Substitutions in a nanobody against a bacterial zinc-finger protein

The target, a transcription factor zinc-finger domain-containing protein from a Deltaproteobacteria bacterium (possibly one domain of it): MKCPKCRSDTLADFNIDDVVVNRCSSCDGIWFDAHELSQLLAEDARQVAQLRRGSLREELDGKKGVCPRDHGELLRVYSAVDKSVIVDACPDCRGIWLDGGEFAKLFAARAS

The starting binder, a 112-residue nanobody: EVQLVESGGGLVQAGGSLRLSCVASGITVGKNYLAWYRQPPGNERDWVATILGGTPTYADSVKGRFTVSRDNAKNTLYLQMNSLEPEDTATYYCWDINNNIWGQGTLVTVSS

Predicted starting complex, target first:
Amino acid sequence: MKCPKCRSDTLADFNIDDVVVNRCSSCDGIWFDAHELSQLLAEDARQVAQLRRGSLREELDGKKGVCPRDHGELLRVYSAVDKSVIVDACPDCRGIWLDGGEFAKLFAARAS
Amino acid sequence: EVQLVESGGGLVQAGGSLRLSCVASGITVGKNYLAWYRQPPGNERDWVATILGGTPTYADSVKGRFTVSRDNAKNTLYLQMNSLEPEDTATYYCWDINNNIWGQGTLVTVSS
Repeated sequence: MKCPKCRSDTLADFNIDDVVVNRCSSCDGIWFDAHELSQLLAEDARQVAQLRRGSLREELDGKKGVCPRDHGELLRVYSAVDKSVIVDACPDCRGIWLDGGEFAKLFAARAS
Repeated sequence: EVQLVESGGGLVQAGGSLRLSCVASGITVGKNYLAWYRQPPGNERDWVATILGGTPTYADSVKGRFTVSRDNAKNTLYLQMNSLEPEDTATYYCWDINNNIWGQGTLVTVSS
């Protein structure tokens, strides 16, 4: 499946318990289908440890993403956390893309 | 299920103020990432502000004029808009980032 940001054919299934997300091995970004981000942000740190890895590639930070399900343009929205996290959201399927390292920032911020 | 209902929009003269409300159900306002967006007529949605916990962030175009706050007892997010200008004319949306759920929007028209 083609990555929303880097466009490489490296977006593959990644299992966390009973939830399957899609992770790009090229850029470390993660695609969450509807409700999966909300579910995984509620998990224990140990359960989501592998999702908390990765780092942002700066050349992708400003790039518009493409939904891997319906091929539409993703909406870019800044998170609350110091503008360092940009969430790319599909308005049609409600899926969400996080660049590498962004899940870790959102996960850490929910505790404060 | 998750619902967000915006209200408080209307017609106001330049220099005036409005307070928008976003009443949430199915989530706890204080525990999710929430954002305000606006869509000017004929344009794409623009980020206005984001809040998680107690610290909001703002787009440069509204900083100092707009303030985000919340009332946890009413499960409601607010956008206080001061010193309104005609370019603030837009439909304003509340967005729950965790679940990728948008409200229906409330129209703000600022006349010169």

The site in question combined target strands (V77, Y78, V87, A89, C90 and R94 to I96), helical residues (L37, S38, L41, L106, A109) and loops (H35, S79 to V81, K83, R110, A111). All structures and binding effects were computed, not measured. Numbering runs sequentially along each chain, with no antibody scheme. The starting nanobody, which served as the first lead, had no reliable pose on the target.

1. N98S/I101E, both in CDR3, left predicted affinity about the same. Neither the starting design nor the mutant could be placed with confidence, so there were no contacts to compare.

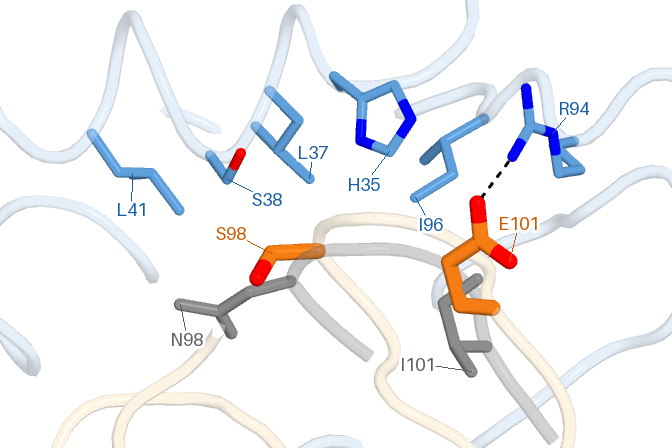
N98S/I101E near target H35, S38 and R94, with old side chains gray, new ones orange and target residues blue. The close-ups each come from a single predicted structure, whose polar contacts are dashed; some don't hold up in repeat predictions, and the text doesn't count them.

2. Y58W in CDR2 gave a predicted loss. The pose remained uncertain, leaving no structural explanation for the cost of the larger ring.

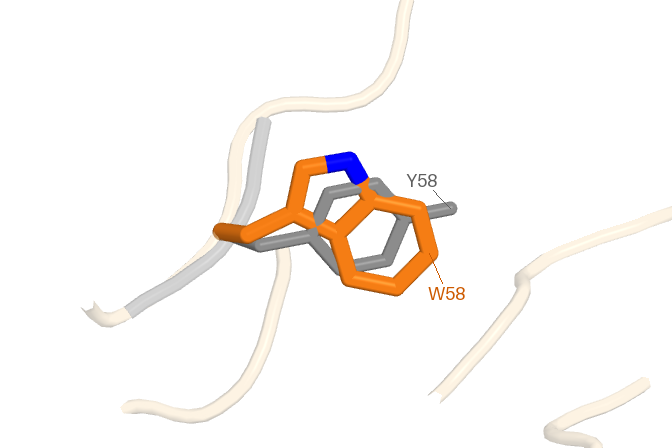
Y58W, with the old binder overlaid on the new pose and no target residue near enough to draw.

3. With I97E/N98S in CDR3, the modelled interface improved greatly, and this mutant became the current lead. A defined pose emerged. Binder E97 hydrogen-bonded to target S79 and the A80 backbone while lying against S79 and V87. Binder S98 rested on target S38, joined to it main chain to main chain. Glutamate seems well suited here, offering methylenes to the valine and a carboxylate to the loop's donors. N98S had not helped alongside I101E, which points toward E97, but I97E was never tested alone.

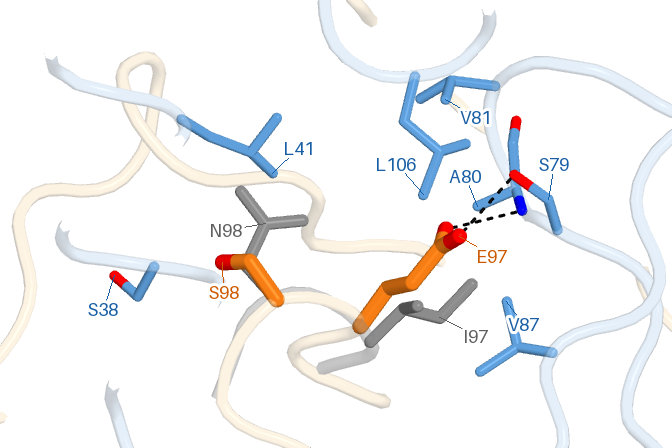
I97E/N98S with target S38, S79, A80 and V87.

4. Predicted affinity was much lower for N100R in CDR3. In the lead, N100 hydrogen-bonded to the backbone of target C90, R94 and G95 and sat against A89, R94 and I96. With arginine, the complex lost its defined pose. A short amide probably fits this stretch of main chain in a way that a long cation, placed beside target R94, cannot.

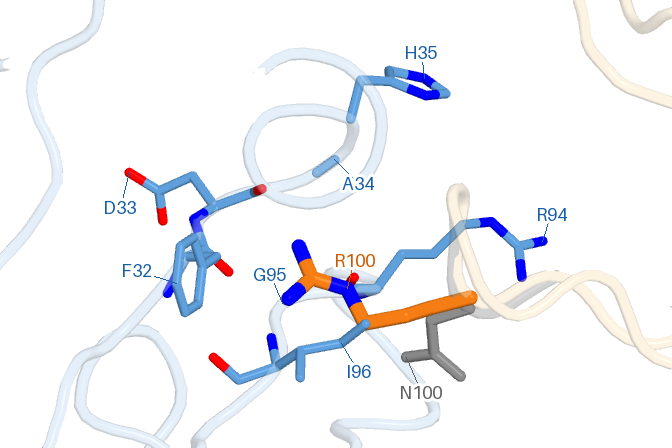
N100R overlaid on the lead's pose, with target H35, R94, G95 and I96.

5. I101V in CDR3 produced a predicted gain and was carried forward. Isoleucine had leaned on target R94, whereas valine only grazed it, and binder Y37 and W47 lost their packing against target A80. These contact changes did not explain the gain.

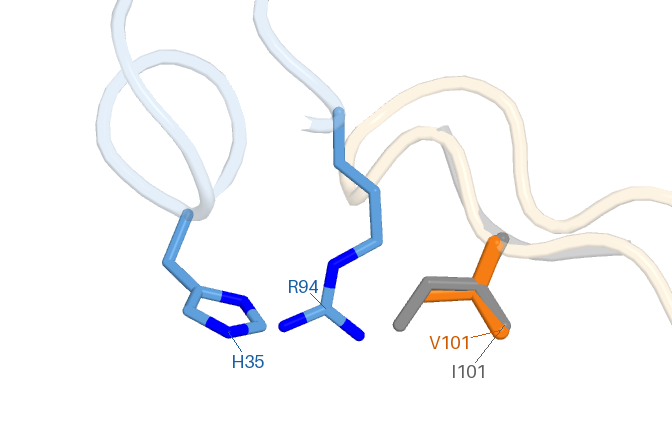
I101V beside target H35 and R94.

6. The modelled interface deteriorated sharply with Y33E/A35W/S98I, spanning CDR1 and CDR3. Binder Y33 had covered target V81 and R110 and hydrogen-bonded to the L106 and R110 backbone, A35 had just reached target A80, and S98 had held target S38. The mutant had no dependable pose. Removing the ring or adding bulk at the two small positions could each have been responsible.

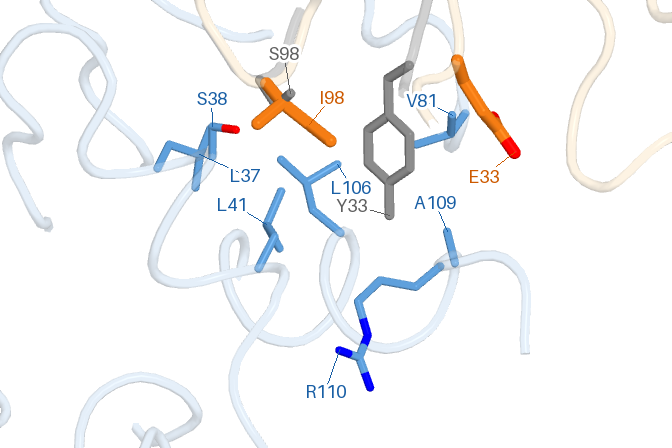
Y33E and S98I overlaid on the lead's pose, with target S38, V81, L106 and R110.

7. T50S/S98D/N100L, in CDR2 and CDR3, brought a large predicted loss, and the pose became uncertain. Binder T50 had both touched target A80 and bonded to its backbone. Leucine at 100 could not reproduce the amide's hydrogen bonds, making it a likely culprit, though the trimmed threonine or the new charge beside target S38 may also have mattered.

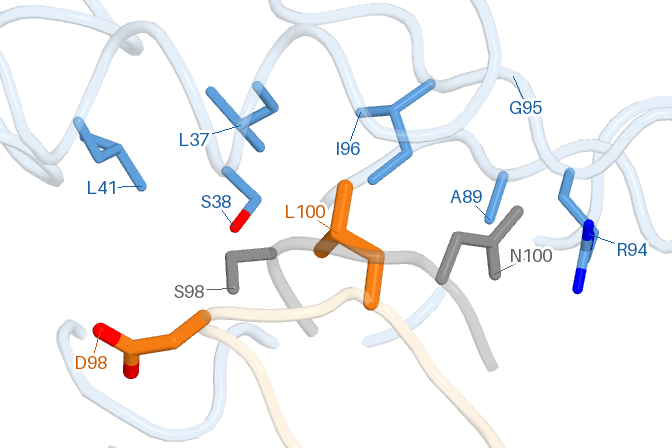
S98D and N100L overlaid on the lead's pose, with target S38, R94, G95 and I96.

8. For L52Y/E97D/N99D, again in CDR2 and CDR3, predicted affinity was far lower. In the lead, L52 lay against target V81, E97 reached S79 and A80, and N99 hydrogen-bonded to H35 and S38. The mutant could not be placed reliably. Aspartate may have been too short at 97, and at 99 it removed the amide's donor group, but the three effects could not be separated.

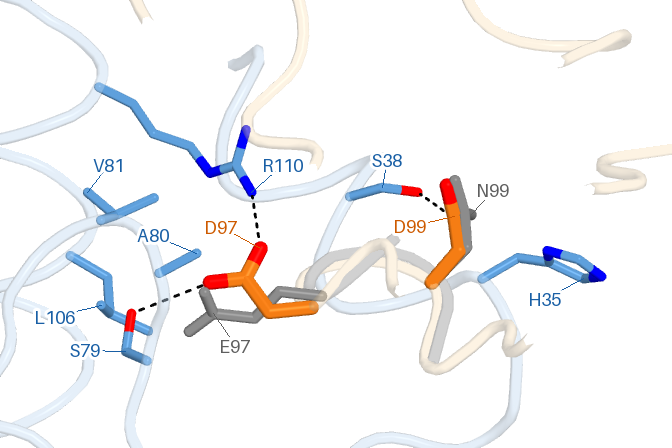
E97D and N99D with target H35, S38, S79 and A80.

9. Y33F in CDR1 made no appreciable difference to predicted affinity, and the current lead stood. Phenylalanine gave up the hydrogen bonds to the target L106 and R110 backbone, but kept V81 and R110 and added packing against L41, L106 and A109. Wider nonpolar contact apparently compensated for the missing hydroxyl.

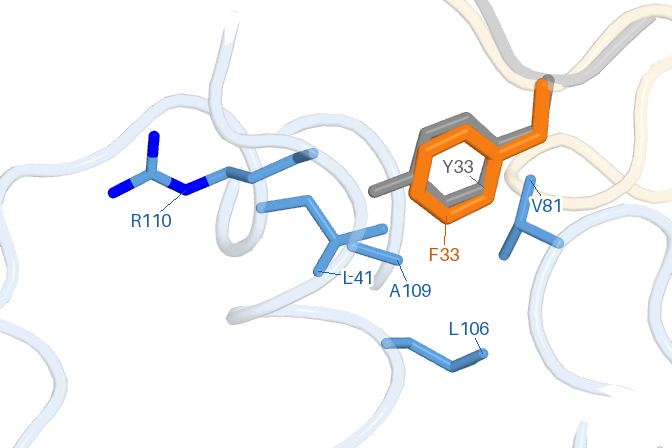
Y33F among target L41, V81, L106, A109 and R110.

10. A large predicted loss followed T50P/L52I/S98A. Binder A98 kept serine's packing and main-chain bond with target S38, but neither P50 nor I52 held a stable contact, so CDR2 lost its grip on target A80 and V81. The damage therefore probably arose in CDR2, where proline removed a hydroxyl and constrained the backbone.

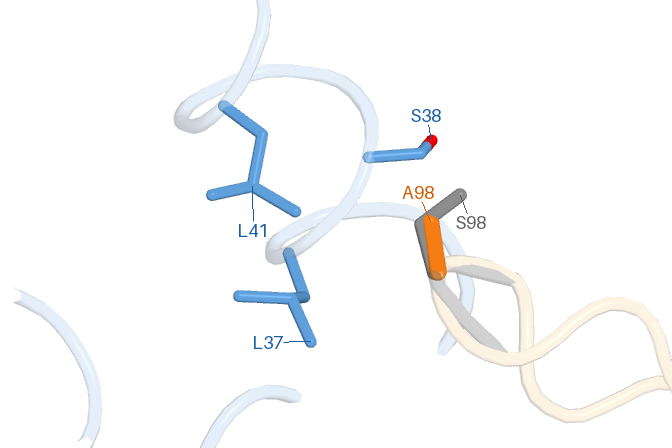
S98A beside target L37, S38 and L41.

11. W95Y/N100W/V101Q, all in CDR3, made the modelled interface much worse, with no trustworthy pose remaining. Binder W95 had covered target V77 and V87, a hydrophobic patch suited to an indole, while V101 had been marginal. Shrinking the ring at 95 may have hurt, and tryptophan at 100 again removed the amide that engaged the target backbone.

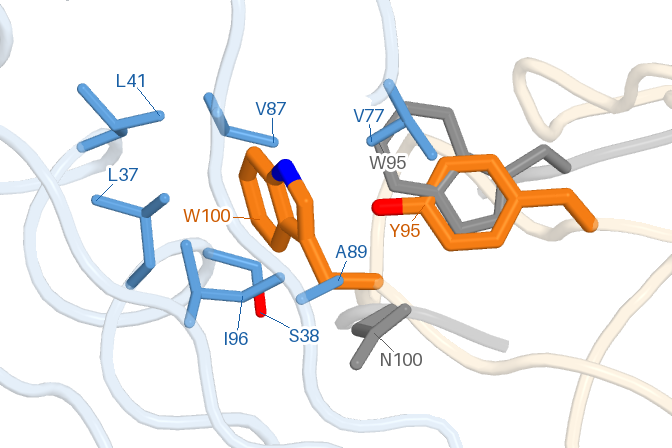
W95Y and N100W with target V77, V87, A89 and I96.

12. Predicted affinity was lower with S98W. The indole reached target S38, L41 and R110, and binder W47 regained contact with target A80. However, the main-chain bond to S38 disappeared, as did the bonds from binder Y33 to target L106 and from binder T50 to target A80. The bulky ring seems to have shifted the nanobody, trading hydrogen bonds for less useful packing.

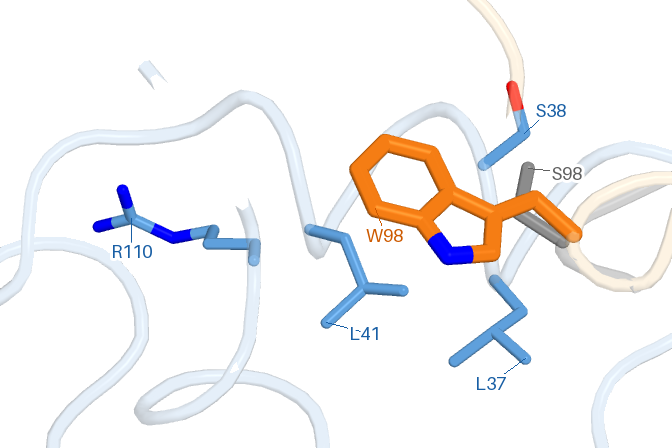
S98W with target L37, S38, L41 and R110.

13. N32G/E97G/S98I, in CDR1 and CDR3, resulted in a large predicted loss. The nanobody adopted a different pose. Binder G32 brushed target V77 and Y78, where asparagine had made no lasting contact, and G97 only skimmed S38 and I96. Binder I98 left S38 for target S79, V87 and L106. It thus occupied some of the glutamate's former surface without supplying its hydrogen bonds, a plausible reason for the loss.

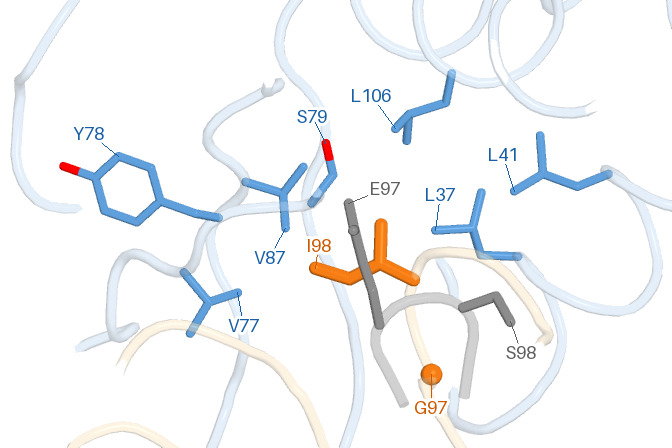
E97G and S98I with target S79, V87 and L106.

14. The modelled interface deteriorated severely with N99S/N100L, and the pose was no longer defined. Both CDR3 amides were removed, one that had bonded to target H35 and S38 and one to the C90, R94 and G95 backbone. Serine may have lacked the reach, and leucine lacked the polar groups.

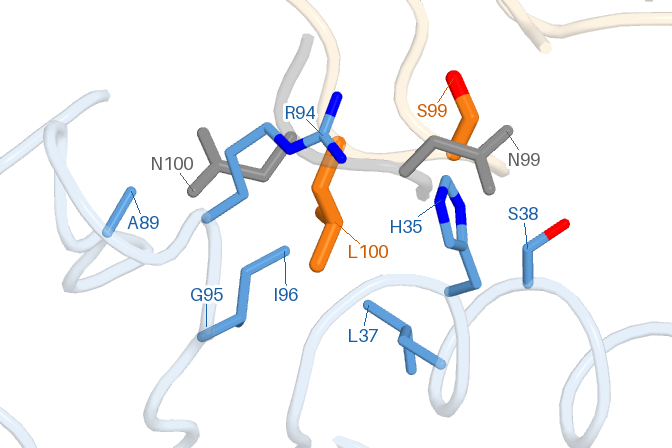
N99S/N100L overlaid on the lead's pose, with target H35, S38, R94 and G95.

15. S98H/N99W left predicted affinity much lower. Binder H98 lay against target S38 and L41, and W99 against H35 and S38, but the hydrogen bonds at both positions were gone. As with S98W, binder W47 picked up target A80 while Y33 and T50 lost their bonds to L106 and A80. The recurrence suggested that a ring at 98 disturbs the seating of the other loops.

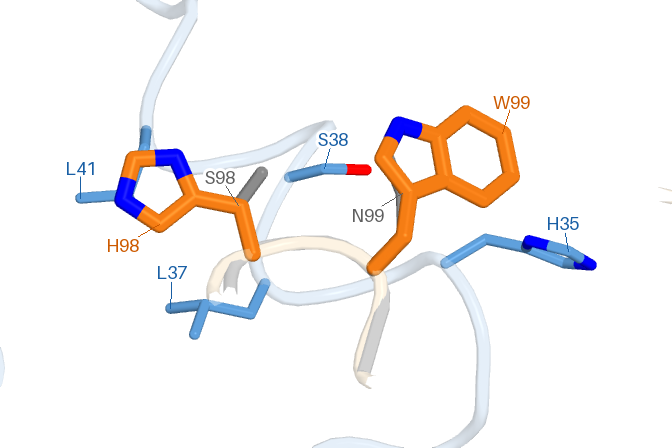
S98H/N99W with target H35, L37, S38 and L41.

16. Y33F/L52Y/S98N, touching all three CDRs, gave a predicted gain and became the current lead. Binder F33 traded its hydrogen bonds for packing across target V81, L106, A109 and R110, and the restored N98 held S38 as serine had. Where leucine had met only target V81, Y52 extended to R110 and A111 and hydrogen-bonded to the A111 backbone. Binder A35 also settled against target A80. Since Y33F alone had been neutral, the tyrosine's reach was a plausible source of the gain, although it was not isolated. Its presence here also cast suspicion on the aspartates in mutant 8.

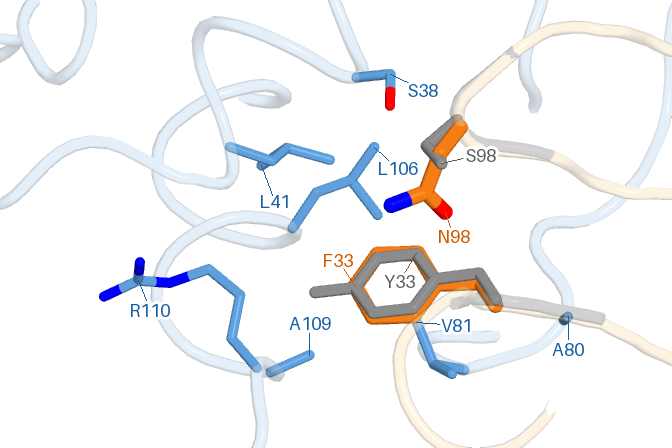
Y33F and S98N with target S38, V81, L106, A109 and R110.

17. E97M caused a large predicted loss, leaving no reliable pose. Methionine is similar in length to glutamate and could in principle cover target V87, but it is a poor hydrogen-bond partner for S79 and the A80 backbone. This single substitution argued that the carboxylate mattered.

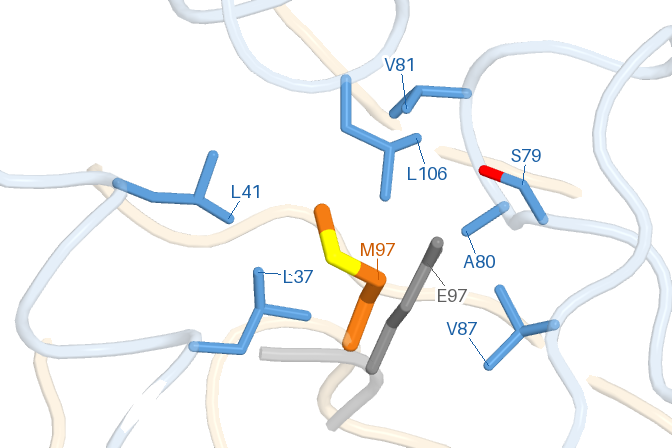
E97M overlaid on the lead's pose, with target S79, A80 and V87.

The best design was mutant 16, which differed from the start by Y33F/L52Y/I97E/I101V. Its predicted affinity was far higher, and its interface was modelled with confidence.

Final sequence: EVQLVESGGGLVQAGGSLRLSCVASGITVGKNFLAWYRQPPGNERDWVATIYGGTPTYADSVKGRFTVSRDNAKNTLYLQMNSLEPEDTATYYCWDENNNVWGQGTLVTVSS

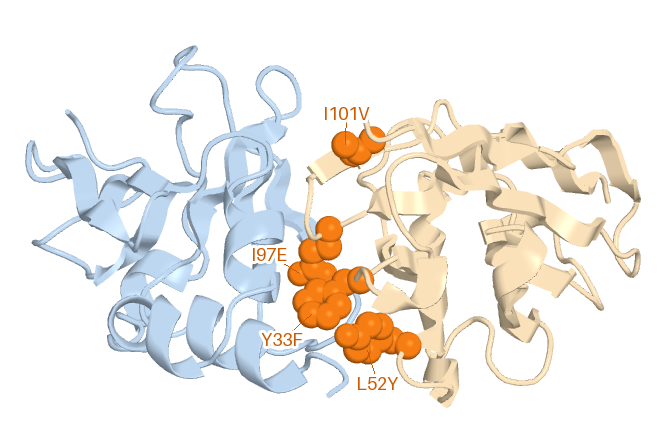
The final complex, with the target pale blue, the binder pale orange and side chains that differ from the start as orange spheres.

The predictions favored a polar CDR3 with closely fitted side chains: glutamate at 97 for target S79 and A80, asparagine at 99 for H35 and S38, and asparagine at 100 for the C90, R94 and G95 backbone. Single substitutions supported 97 and 100, whereas 99 was only changed in combination. Position 98 paired with target S38 through its main chain, a bond that serine, alanine and asparagine all preserved. Valine was preferred to isoleucine at 101.

Around this core, the models favored aromatic packing: F or Y at 33 and Y at 52 against target V81 and the region from L106 to A111, and W95 over V77 and V87. Binder A35 and T50 met target A80, while framework Y37 bonded to the Y78 and A80 backbone, W102 covered V77 and W47 touched K83. The changes to avoid, by these predictions, were bulky residues at 98, loss of the glutamate at 97, and replacement of either amide at 99 or 100, even where the new side chain offered more surface to pack.